Design review of a minibinder against 8-oxo-dGTP diphosphatase

The starting design is a 63-residue helical minibinder that rests its first and third helices against 8-oxo-dGTP diphosphatase. All structures here are models, and the effects on binding are computed estimates that no experiment has tested.

Target sequence: MKTINVVAAIIVSEDRKIFATQRGYGDYKGWWEFPGGKIEEGESKEEALKREILEELACPISVDRFFDSIDYDYPKFHLHMDCFLCSLEGKEPSLVEHMSAKWLSVSELDDVKWLEADLSIIEKLKREH

Starting design: SEEYRRKVRRLIRRKVRVLRQFLGGAMAAKGISLADFERELGAATDNDEARRIARKYREAAEQ

Modelled complex:
Amino acid sequence: MKTINVVAAIIVSEDRKIFATQRGYGDYKGWWEFPGGKIEEGESKEEALKREILEELACPISVDRFFDSIDYDYPKFHLHMDCFLCSLEGKEPSLVEHMSAKWLSVSELDDVKWLEADLSIIEKLKREH
Amino acid sequence: SEEYRRKVRRLIRRKVRVLRQFLGGAMAAKGISLADFERELGAATDNDEARRIARKYREAAEQ
């Protein structure tokens, strides 16, 4: 089974809210996720993440530190996702690809329907906030 | 399918709107045509194509 390596941004605001995004199309349209995507040839993880966030949200970010990884089996591929805590660099996100987004406090993380692959990250955020 | 194509057209229109606002100043500073950007991006037929076009213009504006 092919492994797809992705990076994801846990963008944290100054008031400690977490940016969640809702997929706008595809098989999982309407499900919530951390923004990010595939690492391209020749990219570091930080480079890939900054590029993905510019493409999806039209904003620059700083990548602050590694948070956790997940491994998840989809029917046709294995997902390996590295999640990083990130900060905005002065510009608020604009939704280029997602249908909606929310800033959620840790107590509000369960207010949206997260992709199953992301649930372990959600549980860790609840423990360590 | 027609539903898929409709969703893609909606995504493309949003990309044009948001990215014109995000990149417009930088493109103008480099003499890059906003009309060319809008025409080329607006003609994309899937998200991968749209991302390539947007990347091309963003990189040109950043030189």

The binder's first helix runs along the target's loops. Its Leu11, Lys15, Val18 and Leu19 cover a surface formed by target Tyr25, Val96 and Glu97, with binder Arg14 and Phe22 also in contact. From the third helix, Asn47 meets target Tyr25, while binder Arg51 and Arg55 face an acidic patch around target Glu55. The target has its own Arg51 near both. Each variant is built on and compared with the best design so far, called the template.

The first variant changes binder lysine 7 to aspartate. Lys7 sits on the first helix, close to the like charge of target Lys29. The computed result is weaker binding, and the template stays. The variant cannot be placed reliably on the target, so its contacts are unknown. Removing a repulsion is chemically reasonable, but it does not help in this sequence.

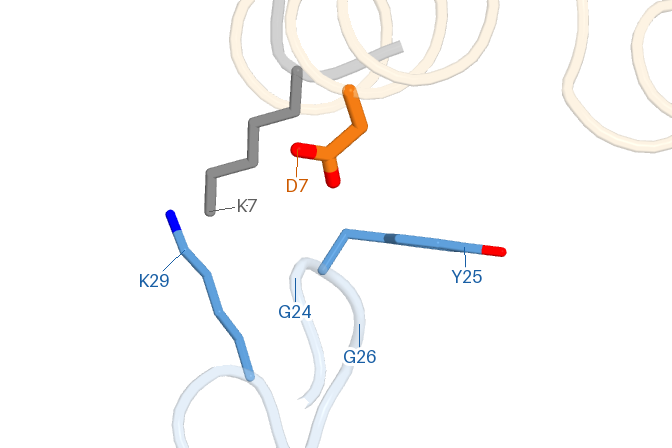
Lysine 7 to aspartate is overlaid on the template's pose near target Gly24, Tyr25 and Lys29, with the old side chain gray, the new one orange and target residues blue. In every panel, a dashed line is a polar contact in that particular model; the text counts only contacts that most of the models share.

The next variant pairs leucine 19 to methionine with arginine 55 to aspartate. Leu19 rests against target Val96, and Arg55 forms salt bridges with target Glu40 and Glu55. With both substitutions, the complex is expected to be less stable. No dependable pose emerges. An aspartate facing glutamates is a plausible cause, though the methionine's share cannot be separated.

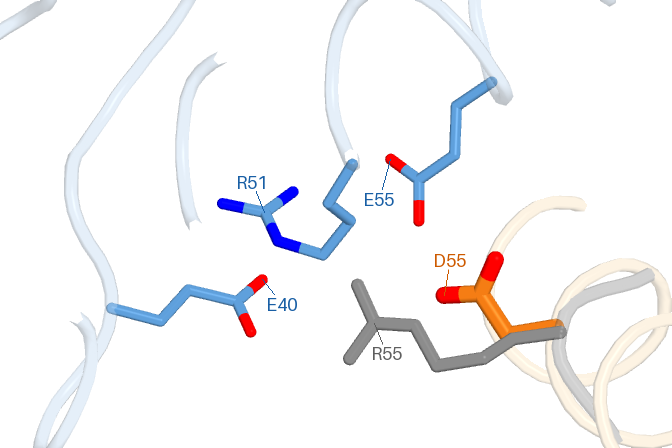
Arginine 55 to aspartate is overlaid on the template's pose beside target Glu40, Arg51 and Glu55.

Lysine 15 to methionine replaces a first-helix residue that lies against target Val96 and pairs with the charge of Glu97. In the models, this variant looks like a worse binder than the template. Its placement is uncertain. Methionine keeps a long nonpolar chain but has no charge, which suggests that the salt bridge matters here.

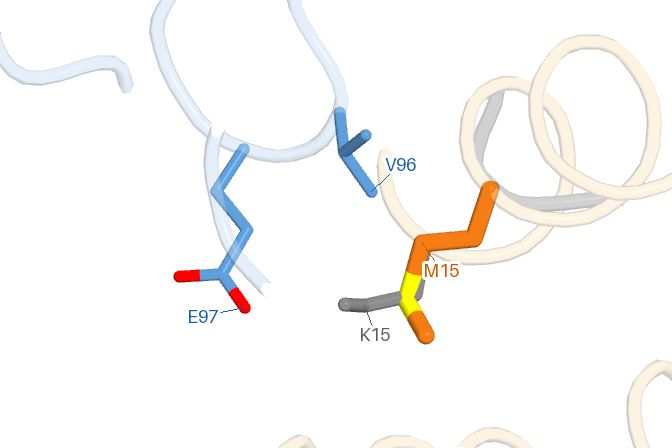
Lysine 15 to methionine is overlaid on the template's pose beside target Val96 and Glu97.

Leucine 11 to lysine comes together with asparagine 47 to tyrosine. Leu11 contacts target Tyr25 and Glu97, while Asn47 lies against Tyr25 and hydrogen-bonds to it. Weaker binding is computed for the pair, with no clear docking arrangement. Adding charge and bulk around Tyr25 may spoil the fit, but either substitution could be responsible.

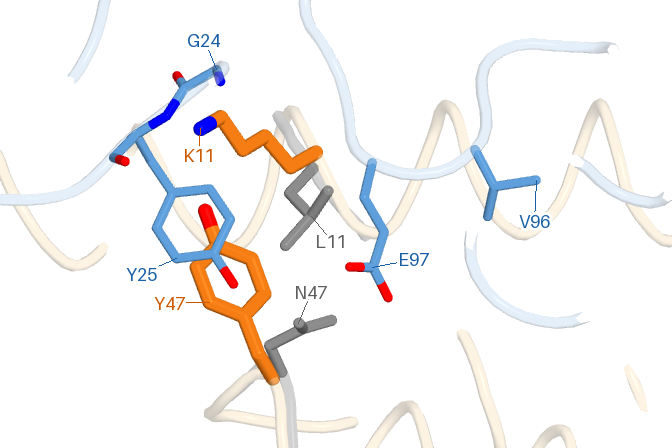
Leucine 11 to lysine and asparagine 47 to tyrosine are overlaid on the template's pose near target Tyr25, Val96 and Glu97.

Glycine 24 to alanine and alanine 29 to arginine alter the far end of the binder's first helix, where neither original residue holds a consistent contact. Assuming the binder acquires both, the complex is predicted to be less stable. The pose is unresolved, and the contacts do not explain the loss.

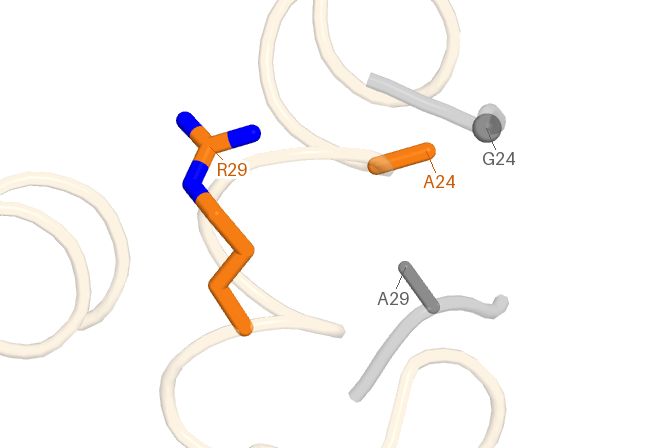
The binder is shown at glycine 24 to alanine and alanine 29 to arginine, with no target residue near enough to draw.

Arginine 14 to glutamine changes a first-helix residue that hydrogen-bonds to the backbone of target Glu97. As modeled, this variant looks like a far better binder than the template, and it becomes the new template. Gln14 hydrogen-bonds to the backbone of target Leu95 and His98 and lies against Val96. Its amide can both donate and accept hydrogen bonds, whereas the arginine side chain only donates, so it probably suits this exposed loop backbone better.

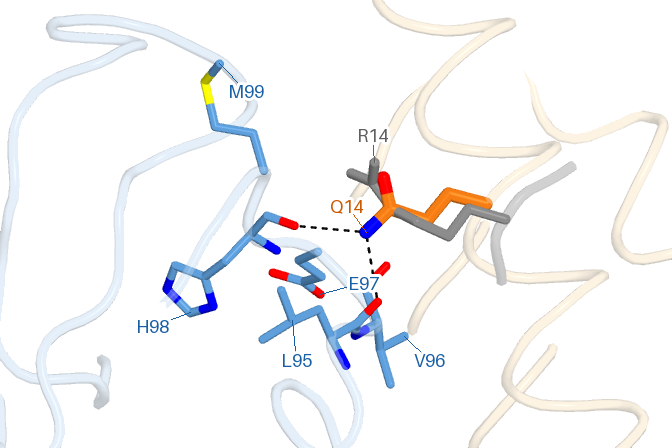
Arginine 14 to glutamine is shown beside the target stretch from Leu95 to Met99.

On the Gln14 template, lysine 56 to arginine changes a third-helix residue with no lasting target contact. The calculation gives much weaker binding and no trustworthy pose, so Lys56 stays. The charge is conserved, and nothing in the contacts accounts for a loss this large.

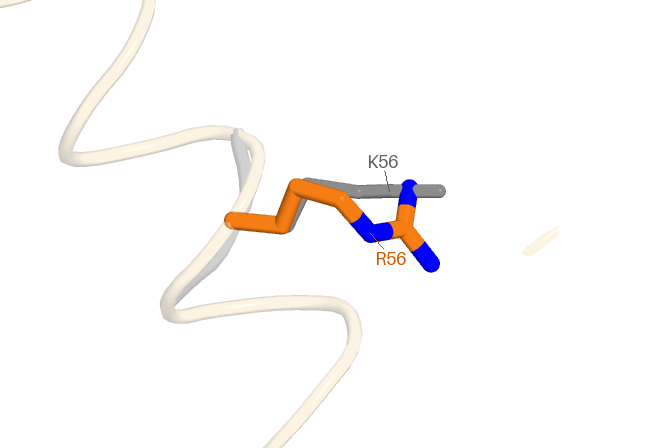
Lysine 56 to arginine is overlaid on the template's pose, with no target residue near enough to draw.

Arginine 58 to valine shortens a third-helix side chain that, in this template, leans on target Leu54. With valine there, the complex is expected to be much less stable, and its geometry is uncertain. Valine may be too short to reach the target, and its branching near the backbone is generally unfavorable in a helix. It also removes a positive charge near the acidic patch.

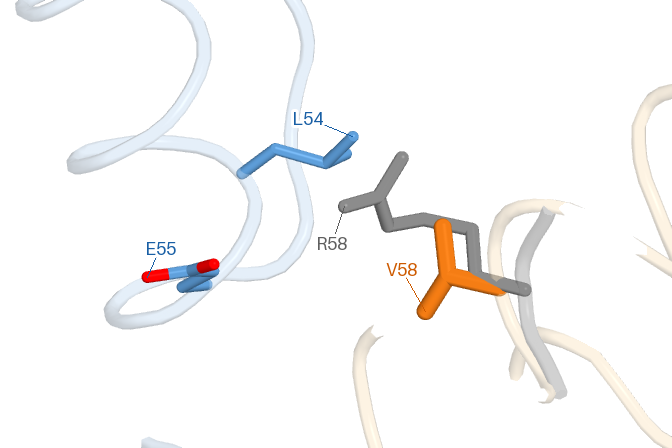
Arginine 58 to valine is overlaid on the template's pose beside target Leu54 and Glu55.

Glutamate 38 to glutamine neutralizes a residue on the binder's second helix that has no regular partner on the target. By prediction, this variant looks like a far worse binder than the template. It has no reliable pose, and the interface offers no explanation. An effect on the binder's own fold is possible.

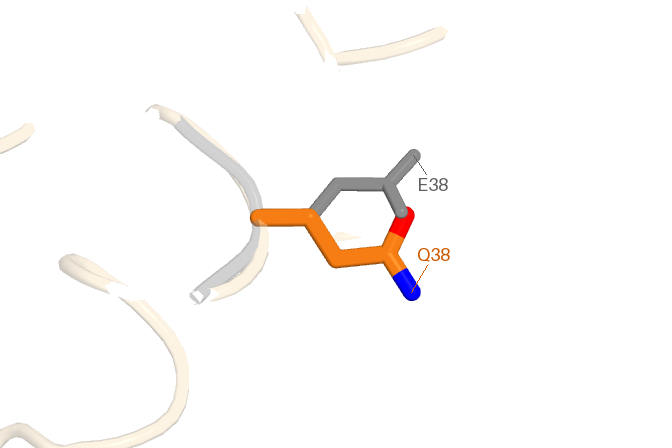
Glutamate 38 to glutamine is overlaid on the template's pose, with no target residue within drawing range.

Valine 18 to serine is combined with arginine 55 to glutamine. Val18 touches target Val96, and Arg55 pairs with target Glu40 and Glu55. Computed binding is much weaker, and the variant has no well-defined position. Serine offers less nonpolar surface and glutamine cannot form salt bridges, so either helix, or both, may lose its hold.

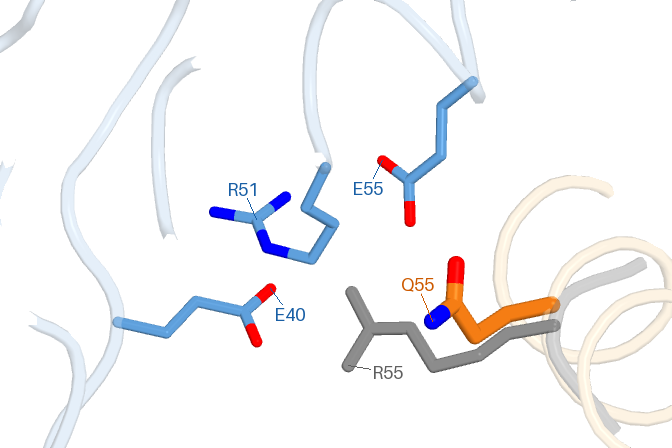
Arginine 55 to glutamine is overlaid on the template's pose near target Glu40, Arg51 and Glu55.

Leucine 19 to aspartate changes another of the binder residues that cover target Val96. If the binder takes this substitution, the predicted complex is much less stable. No firm pose is available, but a short, charged side chain is likely a poor partner for valine, since it would shed water without gaining a countercharge.

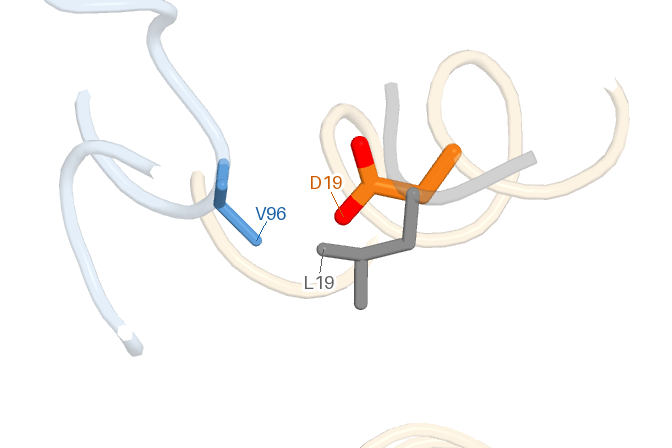
Leucine 19 to aspartate is overlaid on the template's pose beside target Val96.

Glutamine 14 to leucine replaces the residue that bonds to the backbone of target Leu95 and His98 and touches Val96. The modeled variant looks like a far worse binder than the template and cannot be placed with confidence. Leucine is similar in size, but its side chain makes no hydrogen bonds. This supports the inference that the amide is what makes Gln14 useful.

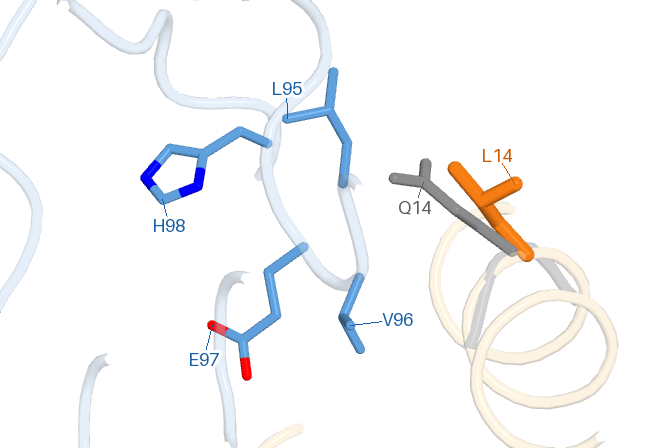
Glutamine 14 to leucine is overlaid on the template's pose near target Leu95, Val96, Glu97 and His98.

Arginine 51 to phenylalanine and arginine 55 to lysine both change the binder's third helix. Binder Arg51 forms salt bridges with target Glu52, Glu55, Glu56 and Glu97, and Arg55 does so with Glu40 and Glu55. Much weaker binding is computed, with the pose left undetermined. Losing the charge at position 51 is a likely cause, although lysine may also be an imperfect stand-in at position 55.

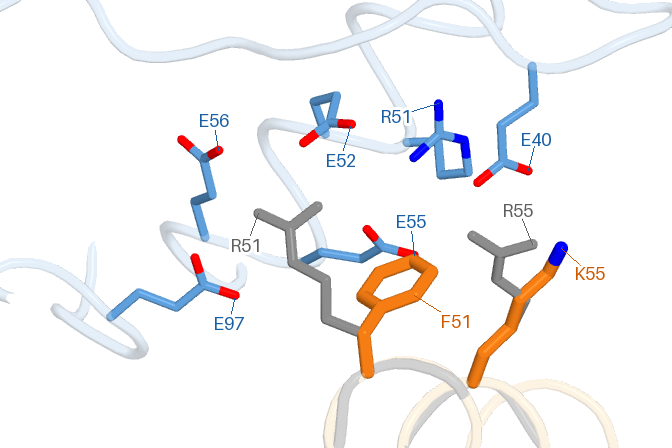
Arginine 51 to phenylalanine and arginine 55 to lysine are overlaid on the template's pose among target Glu40, Arg51, Glu52, Glu55, Glu56 and Glu97.

Aspartate 46 to glycine falls in the loop just before the binder's third helix, where Asp46 makes no sustained target contact. Assuming this substitution, the complex is expected to be much less stable. Its arrangement is uncertain, and no lost contact explains the result. Aspartate often caps the start of a helix, so a flexible glycine might loosen the segment that carries binder Asn47 and Arg51.

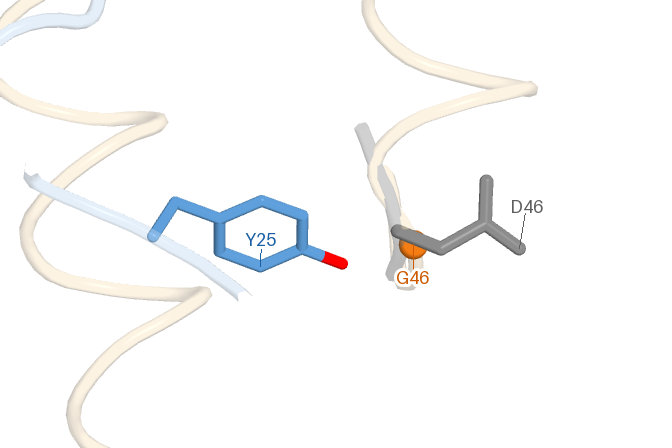
Aspartate 46 to glycine is overlaid on the template's pose near target Tyr25.

Tyrosine 4 to glutamate and phenylalanine 22 to alanine remove aromatic rings from the first helix. In the template, Tyr4 hydrogen-bonds to target Tyr25, and Phe22 rests on target Leu54 and Ala58. In the models, this variant looks like a far better binder, and both substitutions join Gln14 in the template. Glu4 has no persistent contact, Ala22 only grazes target Ala58 and Lys91, and binder Val18 gains a contact with target Ser94. Less bulk may let the helix settle against the loop, but neither substitution can be credited alone.

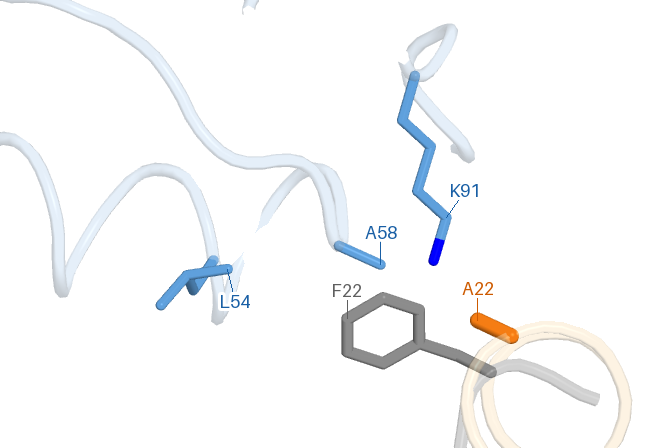
Phenylalanine 22 to alanine is shown near target Leu54, Ala58 and Lys91.

Alanine 22 to serine is paired with asparagine 47 to threonine. Ala22 brushes target Ala58 and Lys91, while Asn47 now lies against target Tyr25 and hydrogen-bonds to Glu97. The computed outcome is much weaker binding, without a dependable pose, and the template stays. Threonine may not reproduce the reach of asparagine's amide, and serine favors a helix less than alanine does. Either could contribute.

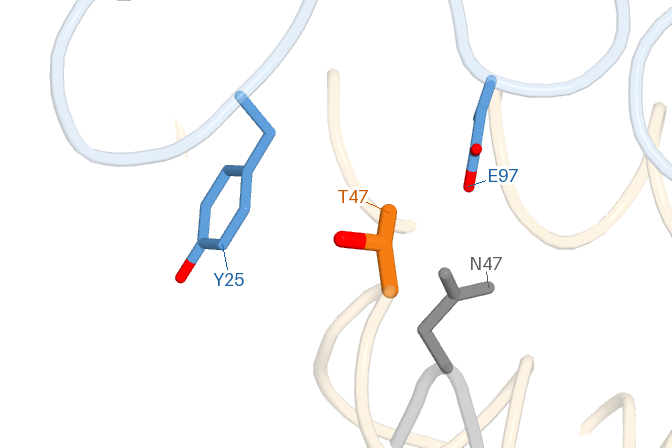
Asparagine 47 to threonine is shown beside target Tyr25 and Glu97.

Lysine 7 to aspartate is now made on the template carrying Glu4, Gln14 and Ala22, where Lys7 has no consistent target contact. With this substitution, the complex is predicted to be more stable, and Asp7 is kept. It forms a salt bridge with target Lys29 and sits against both Lys29 and Tyr25. Elsewhere, binder Glu4 approaches the like charge of target Asp27, and binder Arg58 loses its contact with target Leu54. The salt bridge plausibly supplies the gain. Because the same substitution fares worse in the starting design, its benefit seems to depend on the intervening changes, perhaps through how they seat the first helix.

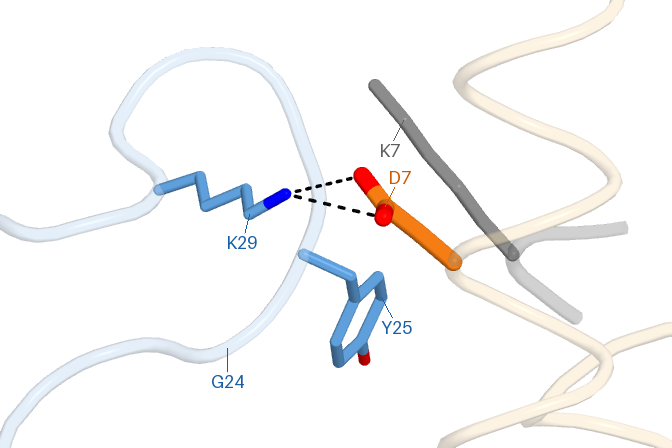
Lysine 7 to aspartate is shown near target Gly24, Tyr25 and Lys29.

This variant is the best of the series, differing from the start by Glu4, Asp7, Gln14 and Ala22. Its predicted binding is far better than the starting design's, and its interface is modeled with confidence.

Final design: SEEERRDVRRLIRQKVRVLRQALGGAMAAKGISLADFERELGAATDNDEARRIARKYREAAEQ

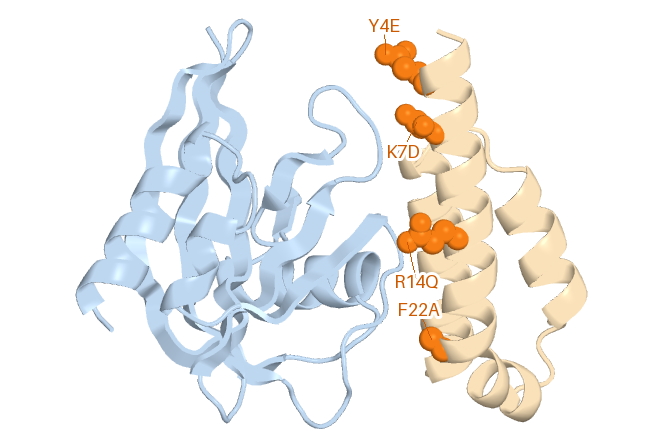
The whole final complex is shown with the target pale blue, the binder pale orange and the side chains that differ from the start as orange spheres.

The predictions favor a first helix fitted closely to the target loop from Ser94 to His98. On the binder, that means glutamine at 14 to bond with the loop's backbone, lysine at 15 to pair with target Glu97, and nonpolar side chains at 11, 18 and 19 to cover target Tyr25 and Val96. A small alanine at 22 is favored together with glutamate at 4. With those and Gln14 present, aspartate at 7 suits target Lys29. On the third helix, the favored design keeps asparagine at 47 for target Tyr25 and Glu97, and arginines at 51, 55 and 58 for the acidic patch around target Glu55. The evidence for binder positions 4, 11, 18, 22, 47, 51 and 55 comes only from paired substitutions.

The predictions argue against placing an acidic side chain on target Val96, removing the amide at binder position 14, or stripping positive charge from residues that face the target's glutamates. They also favor leaving binder Glu38, Asp46 and Lys56 as they are, since the substitution tried at each carries a large predicted cost even though none holds a steady contact with the target.